# Editing a nanobody against a Rhabditida KH domain protein

The target was a KH domain protein from Rhabditida, possibly a single domain of it.

Target sequence: MKESFGLLNVTIPSDLGGTIIGRGGDRINRIRDESGAQIQLEPSTGQEERVITITGTQTQIHAAQYLLQQWSVQIGFKL

Starting nanobody (numbered sequentially, not by an antibody scheme): EVQLQASGGGLVQAGGSLRLSCAASGSNVRIESSAWYRQSPGKERELVAKSFDGYTDYADSVKGRFTISNDAAKNTVDLQMNSLKPEDTAVYYCNAGVLTGNTLRLGGAGVWGQGTQVTVSS

All structures and binding effects below came from computation, and none was measured.

## 1. S33A/L104P/A109I

Predicted binding was greatly reduced relative to the starting design, which remained the template for editing. In CDR3, L104 had formed backbone hydrogen bonds with target strand residues N9 and T11, its side chain resting against V10 and Q65. S33 in CDR1 had contacted target Q69, while A109 had no stable partner. The variant could not be placed reliably. Proline lacks an amide hydrogen and could have broken the strand pairing, though its effect was not isolated.

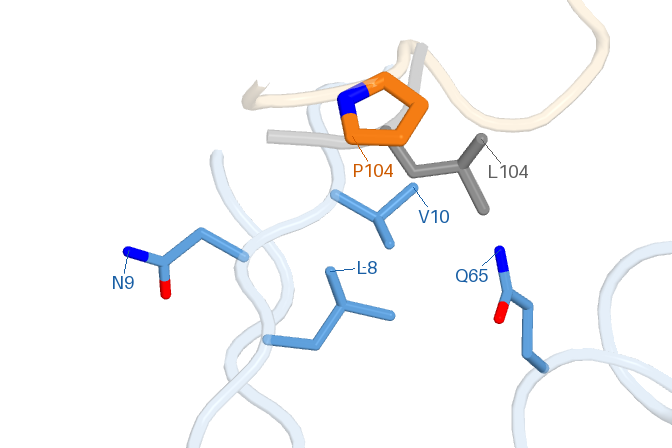
L104P near target L8, N9, V10 and Q65, with the old side chain gray, the new one orange and target residues blue. Dashes in these pictures mark polar contacts in a single prediction; some don't hold up in repeat predictions, and the text doesn't count them.

## 2. L99M

Computed binding went up, and this variant became the template. In CDR3, leucine had only grazed target L8, whereas methionine packed against it. The longer, unbranched side chain probably reached this hydrophobic strand residue more easily. Binder K50 also gained a hydrogen bond to target Q70.

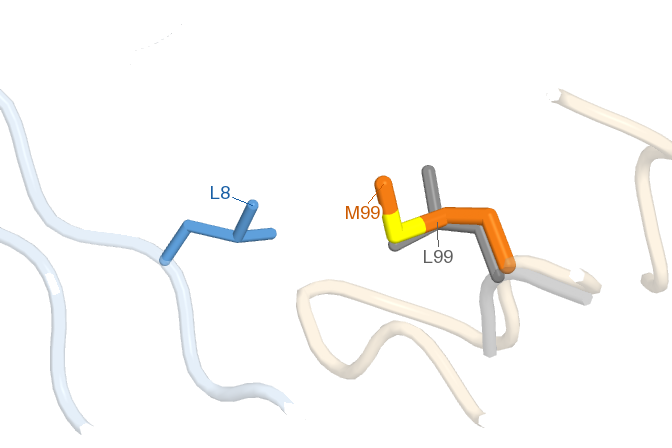
L99M beside target L8.

## 3. S51D/R105W/L106I

The model rated this variant far less likely to bind, and it was dropped. In CDR3, R105 had formed a salt bridge with target E49, and L106 had contacted V10 and L68 while hydrogen bonding to T11 through the backbone. S51 in CDR2 had no consistent contact. No dependable pose emerged. Tryptophan could not have kept the salt bridge, but any of the three edits may have contributed.

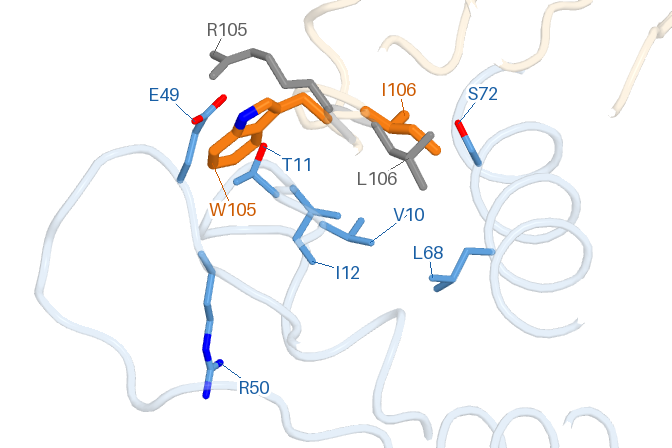
L106I and R105W laid onto the template's pose, near target V10, T11, I12 and E49.

## 4. M99I

The variant was predicted to bind much more weakly, so M99 stayed. Methionine had rested against target L8, and with isoleucine the model found no convincing arrangement. Since leucine had been tolerated, hydrophobicity alone seemed insufficient. Isoleucine's branch next to the backbone may have crowded the loop.

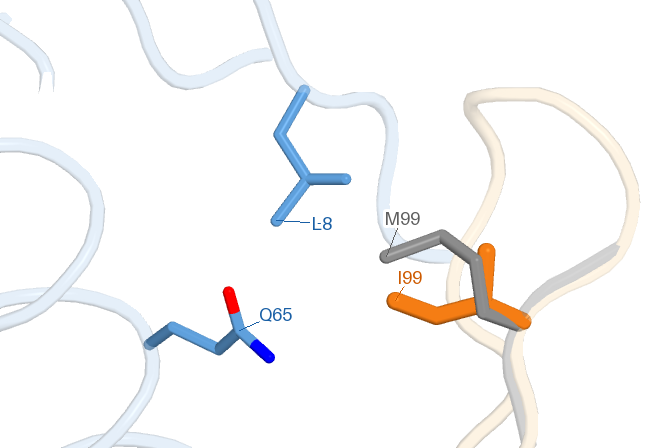
M99I near target L8 and Q65.

## 5. E32Q/T100R/G108A

Predicted binding improved, and all three edits were carried forward. In CDR1, E32 had only brushed target Q65, whereas Q32 hydrogen bonded to it. In CDR3, the methyl group of A108 turned a marginal contact with target P13 into packing. Position 100 had no lasting contact before or after.

The pose shifted too. In CDR2, K50 now lay against target V73 and hydrogen bonded to the S72 backbone, and F52 reached Q70. Binder S33 lost its packing with target Q69, and framework Y37 lost its contacts with V73 and F77. No single edit could be credited.

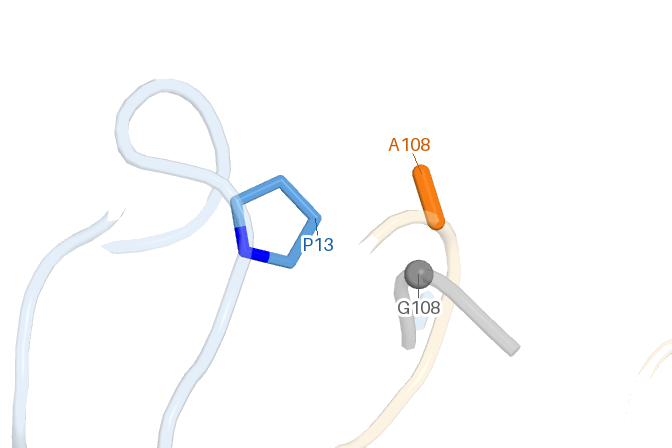
G108A beside target P13.

## 6. K50A/D57Y

Computed binding went down, and neither CDR2 edit was kept. A50 gave up lysine's contacts with target S72 and V73 and only skimmed Q69. Y57 packed against target Y66, where aspartate had been at the fringe of V73. The pose moved, breaking hydrogen bonds from binder D53 and Y55 to target Y66 and Q70, and separating binder A109 from target E49. The new aromatic contact apparently did not repay these losses.

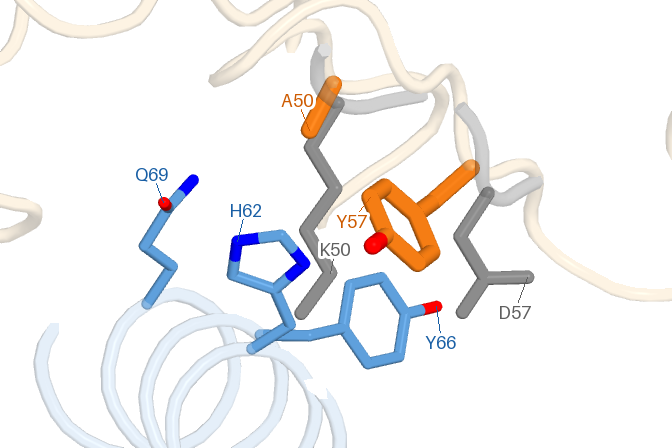
K50A and D57Y near target H62, Y66 and Q69, with the old binder laid onto the new pose.

## 7. S33N/K50I/N102F

This combination was far less likely to bind, by the model, and was discarded. S33 had lightly touched target Q69, K50 had engaged S72 and V73, and N102 in CDR3 had paired its backbone with N9. The variant's position on the target was uncertain. Isoleucine lacked lysine's reach and hydrogen-bonding tip, but the cost could not be divided among the edits.

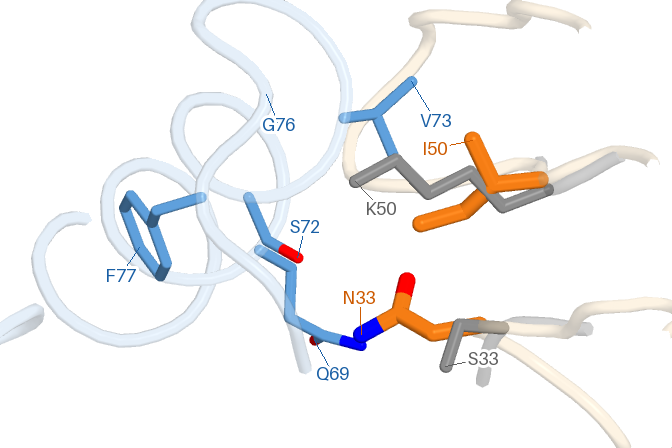
K50I and S33N laid onto the template's pose, near target Q69, S72, V73, G76 and F77.

## 8. L104F

Predicted binding was reduced, and L104 was retained. Phenylalanine preserved the backbone bonds to target N9 and T11 and the contacts with V10 and Q65, and it also reached L8. However, the pose shifted: binder S33 and Y37 returned to the target, while K50, F52 and D53 lost interactions with target S72, Q70 and Y66, respectively. The larger ring may have tilted CDR2 away from its preferred seat on the helix.

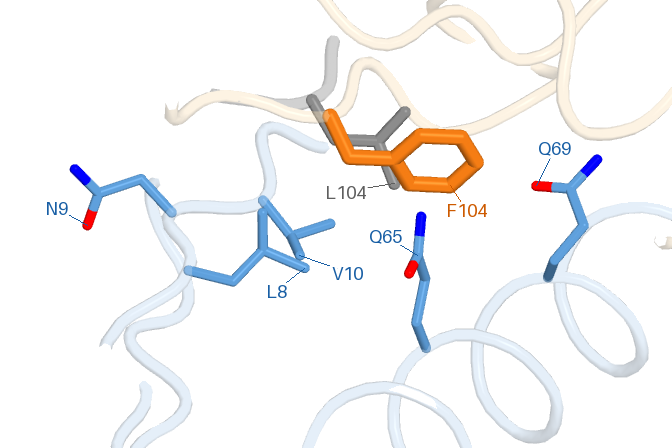
L104F among target L8, N9, V10, Q65 and Q69.

## 9. G107S

Computed binding fell sharply, leaving the template unchanged. This CDR3 glycine had made no regular contact, and S107 added a backbone hydrogen bond to target S72. Yet the pose moved, with binder S33 and Y37 again engaging as K50 lost target S72 and V73 and F52 lost Q70. Glycine may have allowed a backbone shape or close approach that a side chain hindered.

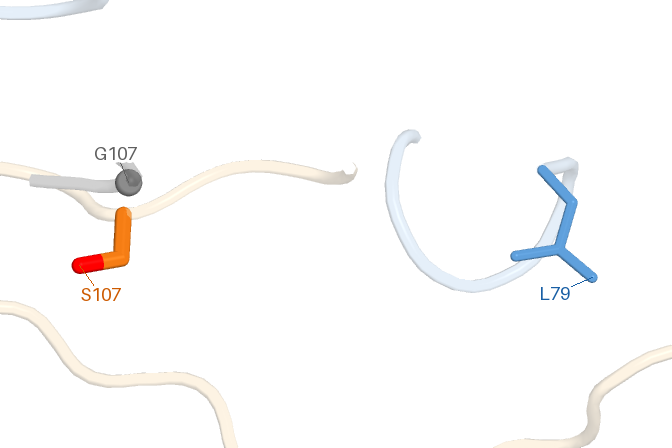
G107S near target L79.

## 10. Q32S/L106V

The model predicted weaker binding, so both edits were set aside. S32 hydrogen bonded to target Q69 in place of Q65. V106 kept the backbone bond to target T11 and contacted I12, but lost leucine's packing with V10 and Q69. Valine may have been too short to span strand and helix, although it was not tested alone.

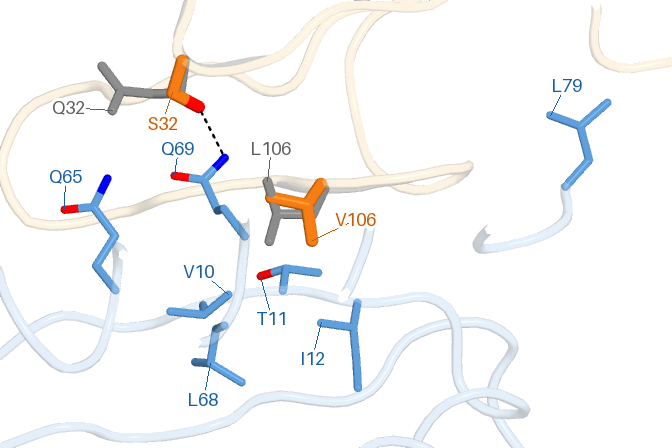
L106V and Q32S near target V10, T11, I12, Q65 and Q69.

## 11. G107A

Predicted binding was greatly reduced, and glycine stayed. Alanine made only a faint contact with target S72. Much as with serine, the pose shifted toward binder S33 and Y37, at the expense of K50's hold on target S72 and V73 and F52's on Q70. That even a methyl group did this suggested a need for glycine's small size or backbone freedom.

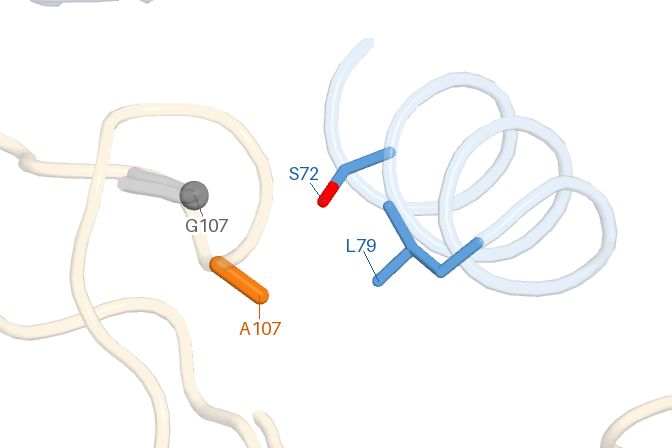
G107A near target S72 and L79.

## 12. D57N/L106I

This variant was predicted to bind more tightly and became the template. N57 hydrogen bonded to the backbone of target V73 and lay against F77, where aspartate had made little contact. An amide can donate a hydrogen bond to a backbone carbonyl, which a carboxylate cannot. I106 kept leucine's interactions with target V10, T11 and Q69 and added I12. Binder Q32 and L104 both lost their interactions with target Q65.

Either edit could have driven the gain. Isoleucine was evidently acceptable at 106 here, which cast more suspicion on S51D and R105W in variant 3.

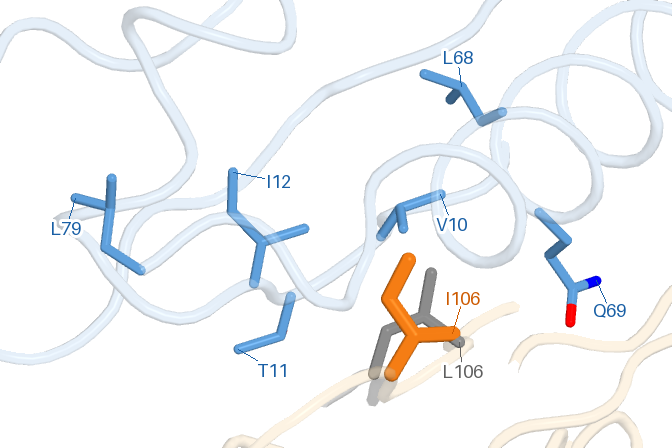
L106I among target V10, T11, I12, L68 and Q69.

## 13. S33Y

Computed binding dropped steeply, and the edit was rejected. S33 had sat just within reach of target Q69, and with tyrosine the model could not settle on a pose. The ring probably had too little room against the helix. The earlier alanine and asparagine variants carried other edits, so they did not show whether another small residue would fit.

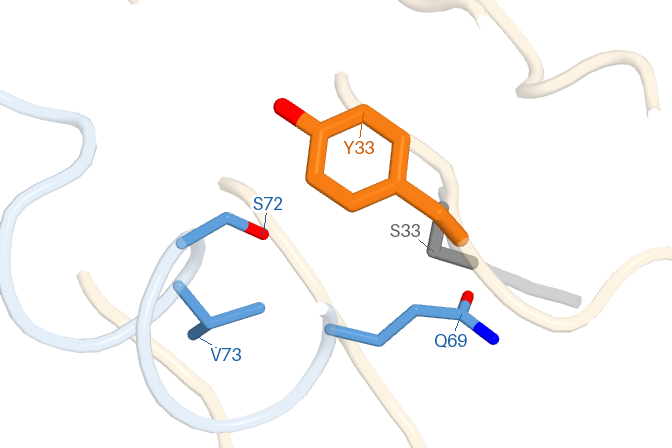
S33Y laid onto the template's pose, near target Q69, S72 and V73.

## 14. Y55W/R105F/I106L

By the model, the variant was much less likely to bind, and the template stood. W55 in CDR2 stayed against target Q70 and added a hydrogen bond to Y66, while L106 made the same contacts as isoleucine. F105 still touched target T11 but lost the E49 salt bridge. New contacts from binder K50 to target F77 and from binder T103 to target N9 did not compensate. The missing charge pair was a plausible cause, consistent with R105W, though neither edit was isolated.

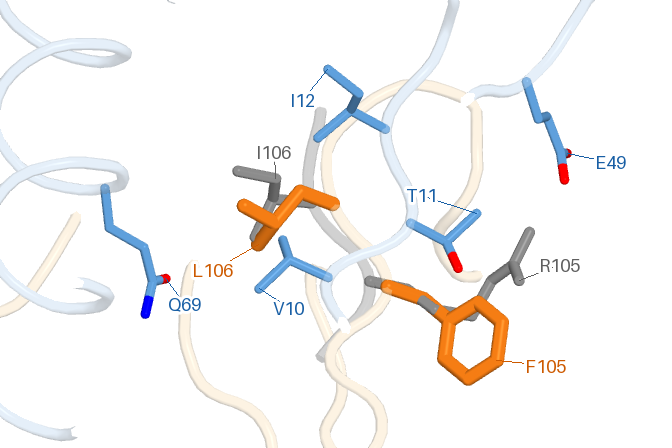
I106L and R105F near target V10, T11, I12, E49 and Q69.

## 15. K50L

Predicted binding was much weaker, so K50 remained. Lysine had lain against target V73, whereas leucine contacted Q65 and Y66 in a different pose altogether. Together with the alanine and isoleucine variants, this suggested that lysine's long chain and charged tip helped position CDR2 in a way that shorter nonpolar residues could not.

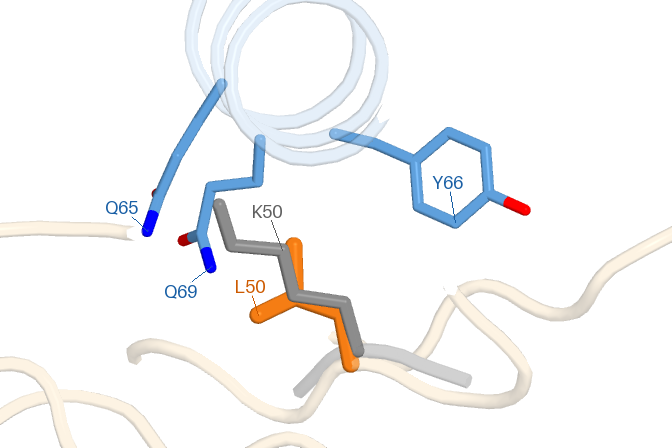
K50L near target Q65, Y66 and Q69, with the old binder laid onto the new pose.

## 16. F52L/Y55F/N57H

Computed binding went down substantially, and none of these CDR2 edits was adopted. L52 kept target Q69 and Q70 but traded Y66 for V73, while F55 contacted Y66 as well as Q70. H57 had no stable partner, forfeiting asparagine's interactions with target V73 and F77. Framework L47 also lost target F77, and binder D53 lost its hydrogen bond to Y66. Binder Q32 and L104 regained target Q65, which apparently did not offset the looser grip around V73 and F77.

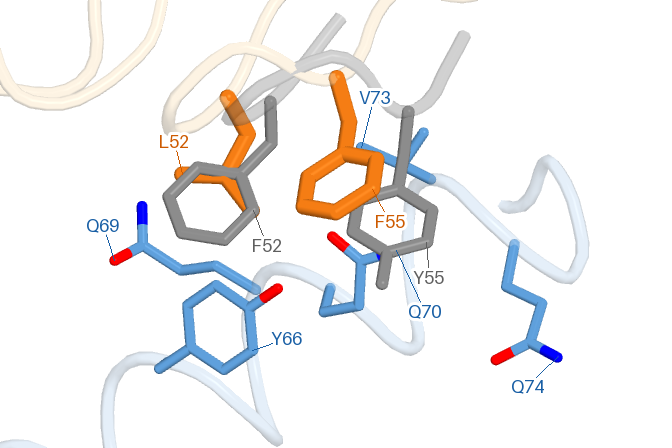
F52L and Y55F against target Y66, Q69, Q70, V73 and Q74.

## The final design

Variant 12 was the best overall, carrying E32Q/D57N/L99M/T100R/L106I/G108A. It was predicted to bind far more tightly than the starting design, with a confidently modelled interface.

Final sequence: EVQLQASGGGLVQAGGSLRLSCAASGSNVRIQSSAWYRQSPGKERELVAKSFDGYTNYADSVKGRFTISNDAAKNTVDLQMNSLKPEDTAVYYCNAGVMRGNTLRIGAAGVWGQGTQVTVSS

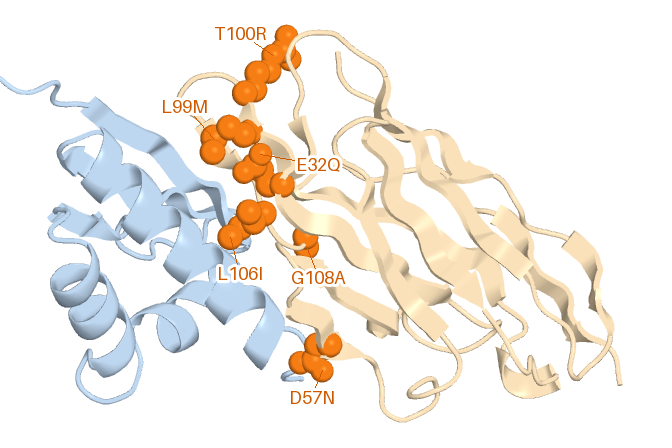
The final complex, with the target pale blue, the binder pale orange and side chains that differ from the start as orange spheres.

## What the predictions favored

Along the target's strand, the predictions favored a CDR3 that paired its backbone with N9 and T11 through binder positions 102, 104 and 106. Aliphatic side chains suited this surface: flexible M99 against target L8, L104 against V10 and Q69, and I106 across V10, I12 and Q69. The small A108 and A109 sat against target P13 and T11/I12, and R105 supplied a positive charge for target E49.

On the target's helix, they favored a CDR2 with aromatic F52 and Y55 over Y66, Q69 and Q70, and D53 hydrogen bonding to Y66. The long K50 lay along target V73, while the N57 amide bonded to that residue's backbone and joined framework L47 against target F77.

The clearest edits to avoid were any side chain at 107, isoleucine at 99, leucine at 50 and a large ring at 33 or, less severely, at 104. Proline at 104, aromatics at 105 and valine at 106 were also suspect, though seen only in combinations. An added contact did not improve predicted binding when it came with the loss of CDR2's hold on the helix.